Side-chain replacements in a minibinder against Immunity protein 50

A histidine on a strand of the target, Immunity protein 50 of a Pseudomonas polymorphic toxin system, meets two tryptophans of a 63-residue minibinder. All structures and effects here come from computational prediction, and none is measured.

Target sequence: MKHWNDLDGTIFFNKLFKQPVEIGKAYIHSLRIENDNNDLGIGFDIPEFPECLPEKWKDKGYNACRIGLTCSEISDLKIINLPIREVFLITIKQENEYFFLAAKSKNASIEFKTRWLSLSGPSVYMNCPGPEDYDWSDEI

Starting binder sequence: MRLRIRLPPDQKLIVELDWNPRRGRWTIRIRLRSGDSPPKTVRLETDPADLNADLEAAIRAVI

Predicted starting complex, target first:
Amino acid sequence: MKHWNDLDGTIFFNKLFKQPVEIGKAYIHSLRIENDNNDLGIGFDIPEFPECLPEKWKDKGYNACRIGLTCSEISDLKIINLPIREVFLITIKQENEYFFLAAKSKNASIEFKTRWLSLSGPSVYMNCPGPEDYDWSDEI
Amino acid sequence: MRLRIRLPPDQKLIVELDWNPRRGRWTIRIRLRSGDSPPKTVRLETDPADLNADLEAAIRAVI
Repeated sequence: MKHWNDLDGTIFFNKLFKQPVEIGKAYIHSLRIENDNNDLGIGFDIPEFPECLPEKWKDKGYNACRIGLTCSEISDLKIINLPIREVFLITIKQENEYFFLAAKSKNASIEFKTRWLSLSGPSVYMNCPGPEDYDWSDEI
Repeated sequence: MRLRIRLPPDQKLIVELDWNPRRGRWTIRIRLRSGDSPPKTVRLETDPADLNADLEAAIRAVI
């Protein structure tokens, strides 16, 4: 898959961006793993910011955008280091009955298969980091 | 860190990580449910440099 827009759950997402948004670099801000239902939730900060803001978001000083993925019936979950404040490259491949998701950074990797996959969000917030909280130019 | 966790069929593990940008820290929450027994829980905050070690230790403490 090439764009976040290609996923299920993107009706709201598609209204906020003038062009398709490529799946690529992200920082991870949340991870939820549930073996009971084989569910996984993962949240990303992305470098793009909505161009077509809803009125409620205008003039609030928001400067950061995040999305989530809700994954059901996951398998083959592998986590190698989960470091903290580094950029990941996200890839999603559609196989026959499953999606294969990989999030890889210089020092870490999260990989799994999921049968169902949907996007949640986006949402926006004010990120007031110290300098260099996000470095989108970092090598992966 | 690579974690391989084998749970008995009646055990359900929930792991949650959340980044707090204002405090520059991760919140780790872990819950293990075992049949009808009360769940075992761990909650802590950790610095980014310690996340992998603290997560692994927290998981091992409940399983």

The binder's first strand pairs with the target backbone from that histidine, His29, to Asn35. Its second strand and helix reach the target loop spanning Asn81 to Arg85. Each trial alters the working design, the best so far. Replaced residues are always the binder's, and their contact partners the target's.

Trial 1. The helix takes arginine in place of Pro48, which grazes Ile84, and isoleucine in place of Leu51, which rests on Leu82. This variant is annotated as plainly lowering predicted affinity and is dropped. Arg48 finds no stable partner, and Ile51 shifts to Pro83. Either replacement may loosen the helix's fit against the loop.

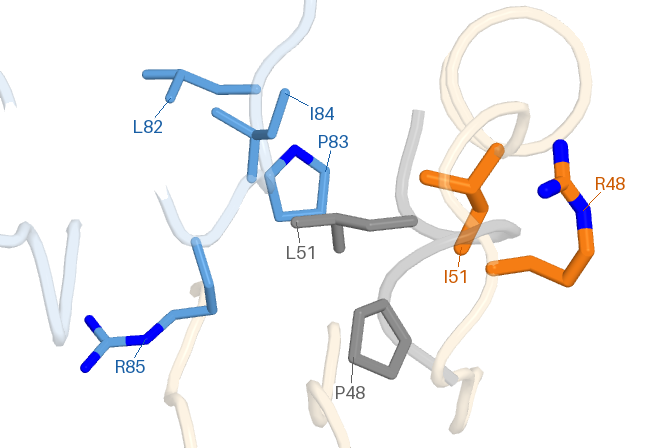
Arg48 and Ile51 in place of Pro48 and Leu51 near target Leu82 to Arg85, with old side chains gray, new ones orange and target residues blue. The close-ups each come from a single predicted structure, whose polar contacts are dashed; the text follows the consensus of the predictions, so the two can differ.

Trial 2. The second strand takes glutamate in place of Trp26, whose ring lies against His29 and Ile84. What this produces, where the target is concerned, is far weaker predicted binding, so tryptophan stays. No reliable complex emerges. A small, charged side chain probably cannot cover the surface the ring buries.

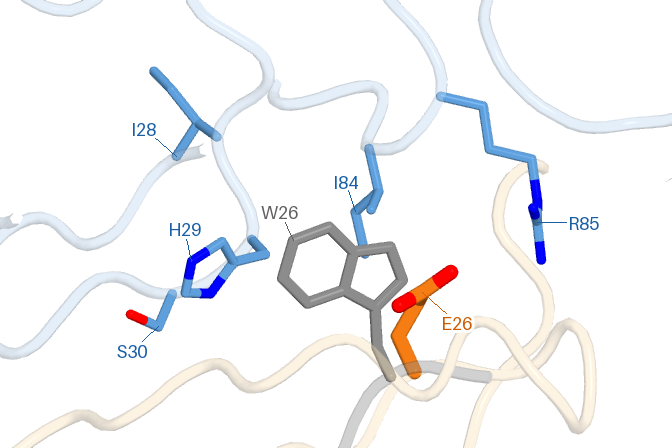
Glutamate in place of Trp26, near target His29, Ile84 and Arg85.

Trial 3. Arginine goes in place of Gly24 on the second strand, and valine in place of Leu44 on the third. Neither old residue consistently touches the target. Carrying both, the binder is predicted to bind better, and it becomes the working design. Arg24 forms a salt bridge with Asp133, while Val44 makes no lasting contact. The charge pair is the likelier cause, though the replacements are not tested separately.

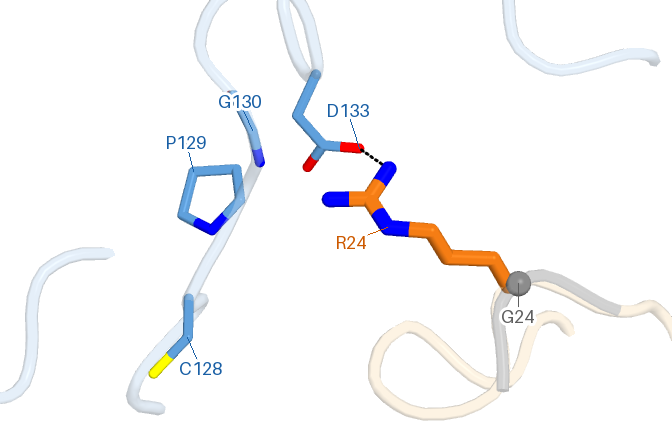
Arginine in place of Gly24, near target Cys128 and Asp133.

Trial 4. The first strand takes methionine in place of Glu16, which lies along Arg32 and forms a salt bridge with it. The variant is annotated as roughly preserving predicted affinity, and glutamate stays. Met16 still leans on Arg32, suggesting that nonpolar contact with the arginine's long stem can stand in for the charge pair.

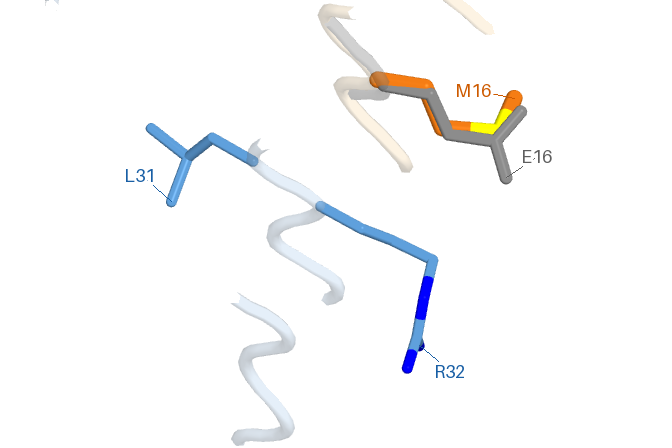
Methionine in place of Glu16, near target Leu31 and Arg32.

Trial 5. Phenylalanine goes in place of both Lys12, the first-strand salt-bridge partner of Asp36, and Trp26, now against His29, Pro83 and Arg85. What the pair produces is much weaker predicted binding, and it is set aside. The binder's placement becomes uncertain. The smaller ring at 26 may cover too little, but the replacement at 12 could also contribute.

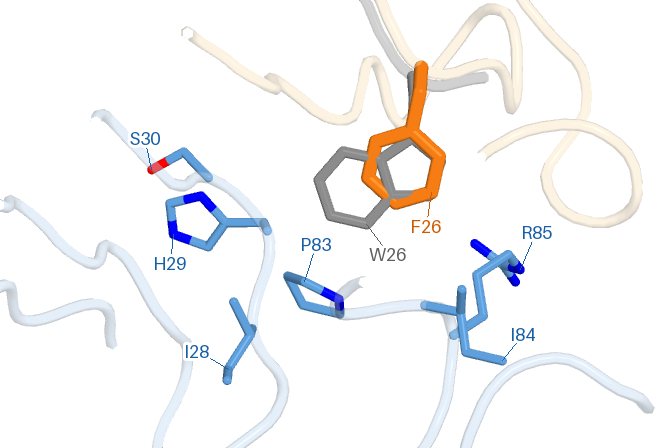
Phenylalanine in place of Trp26, near target His29 and Pro83 to Arg85.

Trial 6. The first strand takes tyrosine in place of Val15, which hydrogen-bonds to Ile33 backbone to backbone. Carrying tyrosine, the binder is expected to bind far worse than the working design, which stands. No dependable pose is found. Tyrosine offers the same backbone groups, so its bulk probably obstructs the pairing.

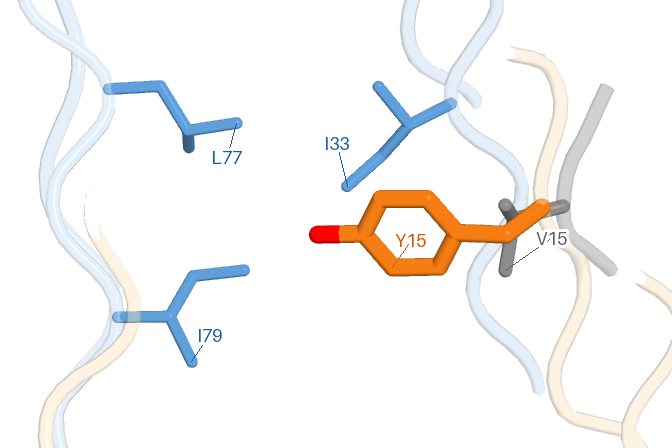
Tyrosine in place of Val15, near target Ile33, Leu77 and Ile79.

Trial 7. Isoleucine goes in place of Leu17, a first-strand residue that bonds to the Leu31 backbone and nestles against Leu31 and Leu82. The variant is annotated as approximately neutral for predicted affinity, and leucine stays. Ile17 keeps both Leu31 interactions and trades Leu82 for Pro83. This hydrophobic patch apparently accepts either shape at the same size.

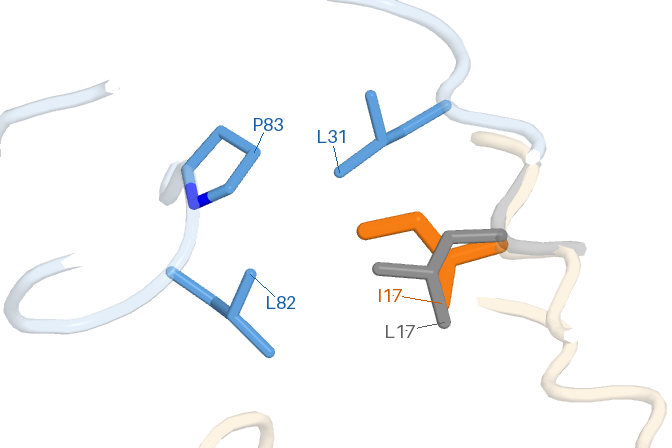
Isoleucine in place of Leu17, near target Leu31, Leu82 and Pro83.

Trial 8. Glutamate goes in place of Val15, the backbone partner of Ile33. What it produces is plainly weaker predicted binding, so valine remains. Glu15 keeps the pairing and adds a hydrogen bond to Asn35, but binder Leu13 loses one to that same residue. A charge may also sit poorly beside the nonpolar Ile33.

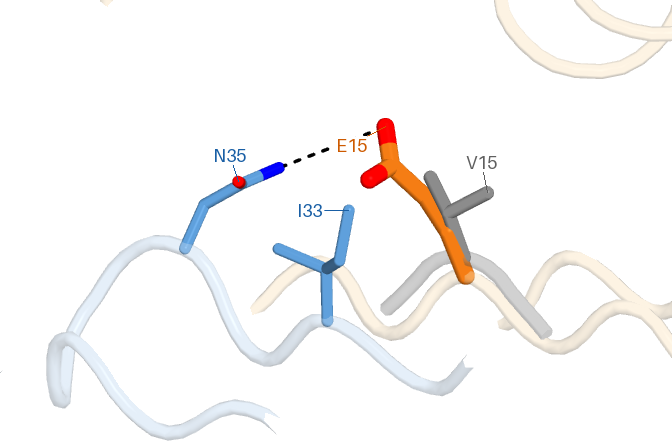
Glutamate in place of Val15, near target Ile33 and Asn35.

Trial 9. Histidine goes in place of Lys12 and leucine in place of Glu16, whose salt-bridge partners are Asp36 and Arg32 respectively. Carrying both, the binder is predicted to bind much like the working design, which is retained. Both bridges disappear, yet each new side chain touches the same partner. These charge pairs seem dispensable when contact persists.

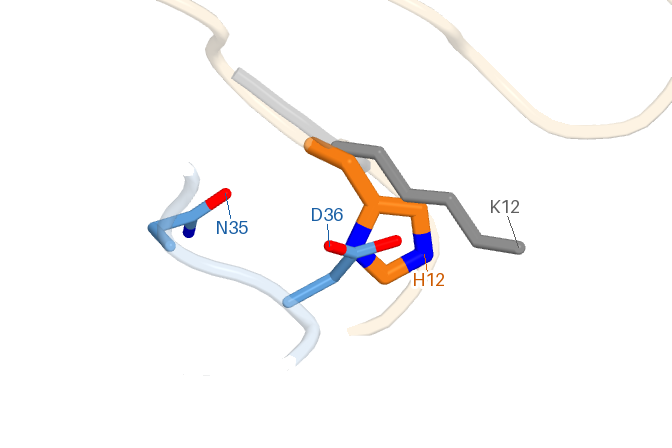
Histidine in place of Lys12, near target Asn35 and Asp36.

Trial 10. The first strand takes leucine in place of Ile14, which rests on Glu34. The variant is annotated as affinity-enhancing in the prediction and becomes the working design. Leu14 touches Arg32 as well as Glu34. Branching one carbon farther from the backbone probably lets it span the nonpolar stems of both charged residues.

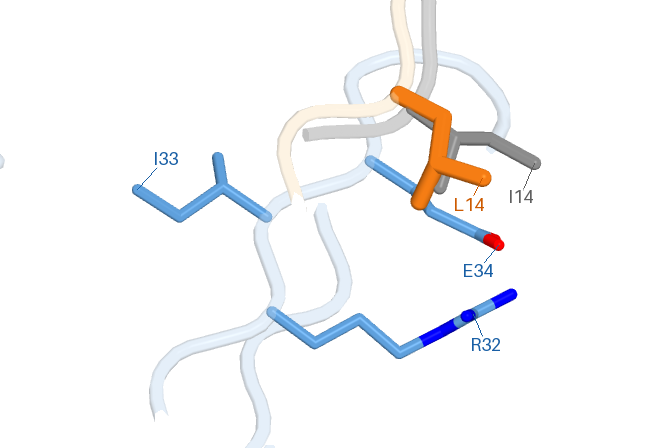
Leucine in place of Ile14, near target Arg32 and Glu34.

Trial 11. Lysine goes in place of both Leu17, now against Leu31 and Pro83, and Leu51, against Leu82. What this produces is far weaker predicted binding, and both leucines stay. The complex cannot be modelled with confidence. Burying charge in a hydrophobic patch is the likely cost, though its division between the positions is unknown.

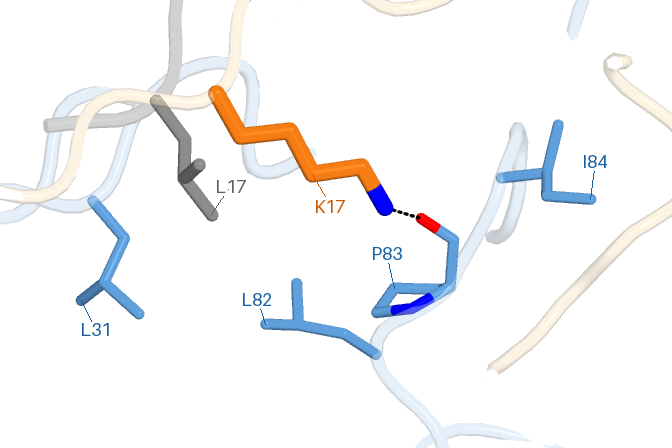
Lysine in place of Leu17, near target Leu31 and Leu82 to Ile84.

Trial 12. Lysine goes in place of Glu16, the salt-bridge partner of Arg32, and serine in place of Leu17, which covers Leu31 and Pro83. Carrying these, the binder is expected to bind far worse and is discarded. Its position on the target is unresolved. Lysine may repel Arg32, and serine may leave the patch unfilled; either could suffice.

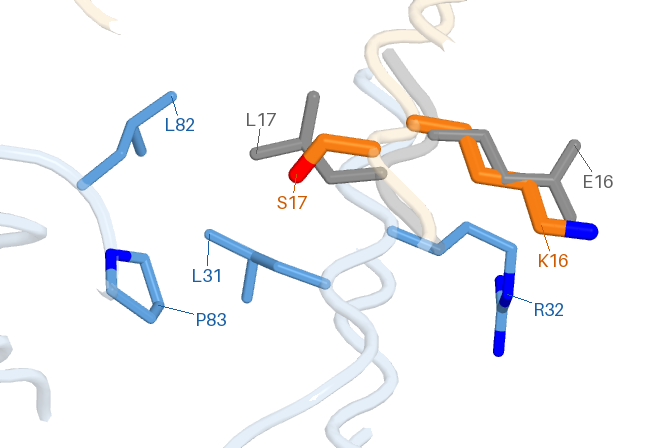
Lysine and serine in place of Glu16 and Leu17, near target Leu31, Arg32, Leu82 and Pro83.

Trial 13. Tryptophan goes in place of Leu17, again at Leu31 and Pro83. The variant is annotated as sharply lowering predicted affinity, and leucine remains. Yet Trp17 keeps the backbone bond and both contacts while adding Leu82, binder Asp18 reaches Ser30, and binder Trp26 reaches Ile84. These contacts do not explain the loss; crowding by the large ring is one possibility.

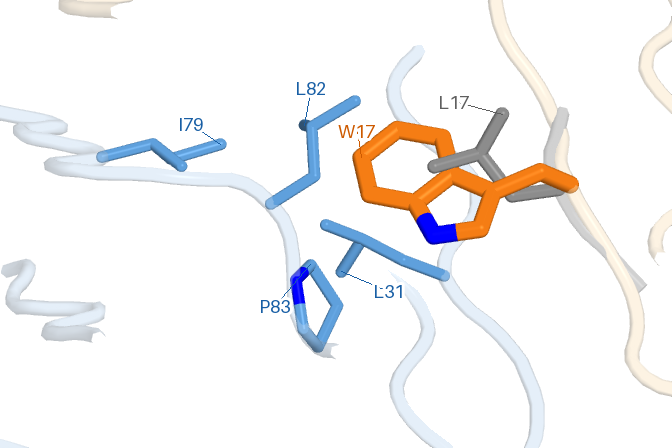
Tryptophan in place of Leu17, near target Leu31, Ile79, Leu82 and Pro83.

Trial 14. Glutamate again goes in place of Val15, opposite Ile33, now with Leu14 beside it. What it produces here is far weaker predicted binding, so valine stays. This time no convincing pose appears. Both glutamate trials suggest that charge suits this position poorly, though the larger loss here is unexplained.

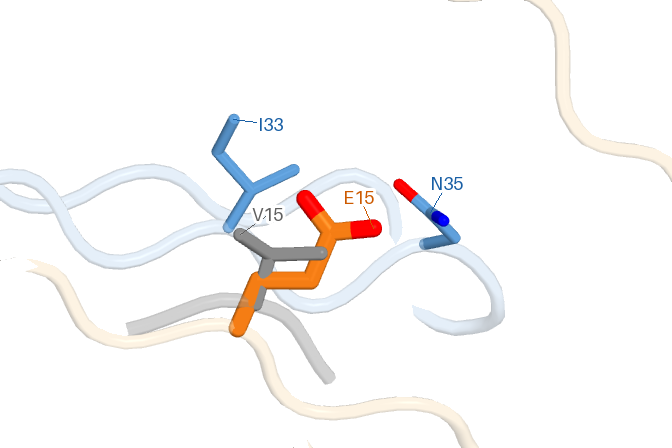
Glutamate in place of Val15 in the Leu14 design, near target Ile33 and Asn35.

Trial 15. Proline goes in place of Leu14, which spans Arg32 and Glu34, and methionine in place of Leu51, which touches Leu82. Carrying both, the binder is predicted to bind far worse, and neither is kept. The docking becomes unreliable. Proline lacks an amide hydrogen and distorts strands, making it the likelier cause, but methionine's share is unknown.

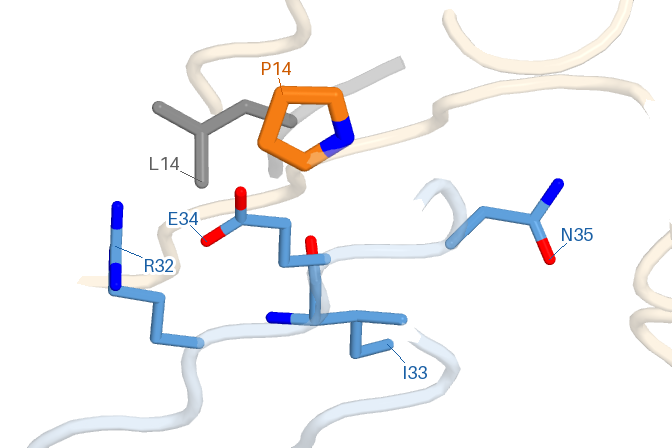
Proline in place of Leu14, near target Arg32 to Asn35.

Trial 16. The helix takes phenylalanine in place of Leu55, which only brushes Leu82. The variant is annotated as raising predicted affinity and becomes the working design. Phe55 settles against Leu82, and binder Leu51 gains Ile84, while binder Leu17 loses Pro83. The larger ring probably closes a gap between the helix and the target loop.

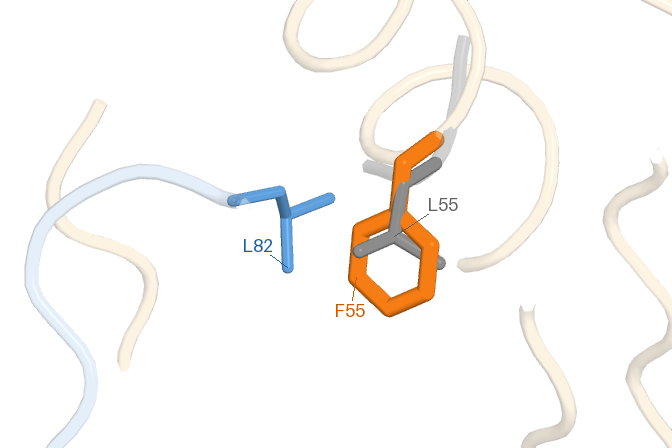
Phenylalanine in place of Leu55, near target Leu82.

Trial 17. Isoleucine goes in place of Val15, paired with Ile33. What it produces is essentially unaltered predicted binding, and valine stays. The backbone bond persists, with no added contact. Unlike tyrosine or glutamate, isoleucine shares valine's compact, nonpolar, beta-branched character, which likely suits this strand position.

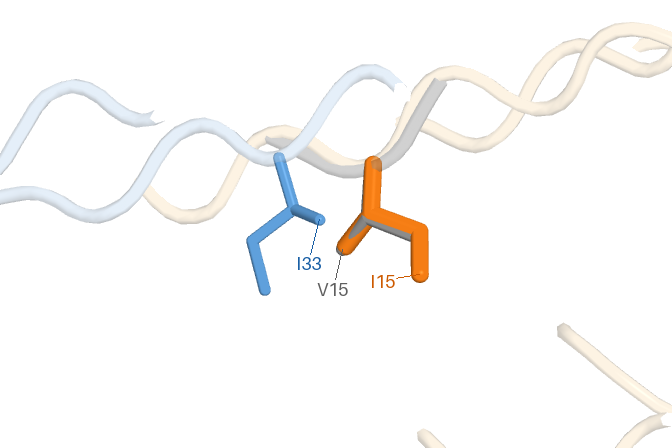
Isoleucine in place of Val15, near target Ile33.

The best design overall comes from trial 16 and carries Leu14, Arg24, Val44 and Phe55. Its modelled interface is confident, and its predicted binding is far better than the starting binder's.

Final binder sequence: MRLRIRLPPDQKLLVELDWNPRRRRWTIRIRLRSGDSPPKTVRVETDPADLNADFEAAIRAVI

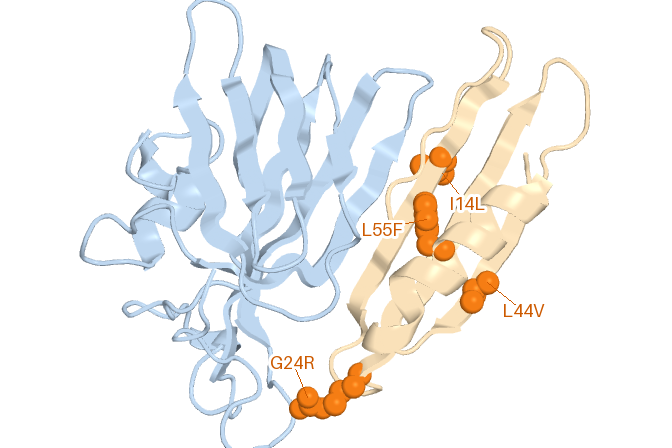
The final complex, with the target pale blue, the binder pale orange and side chains that differ from the start as orange spheres.

Against this target, the predictions favor an unbroken strand whose residues 13, 15, 17 and 19 pair with the backbone of target Asn35, Ile33, Leu31 and His29. Valine or isoleucine suits binder position 15, and leucine or isoleucine suits 17. Leucine at 14 spans target Arg32 and Glu34, while 12 and 16 tolerate some uncharged side chains that maintain contact.

They also favor nonpolar cover for the target's Leu82 to Ile84, supplied by binder Leu51 and Phe55, with Trp26 bridging from target His29 to that loop. Binder Trp19 and Asn52 add contacts but are untested. Arginine at 24, facing target Asp133, appears useful, though it is only tested together with Val44.

The predictions disfavor tyrosine or glutamate at 15, tryptophan at 17 and glutamate at 26. Combined replacements also cast doubt on proline at 14, lysine at 16, 17 or 51, serine at 17 and phenylalanine at 26. Matching a side chain's size and polarity to its site appears to matter more than simply adding contacts.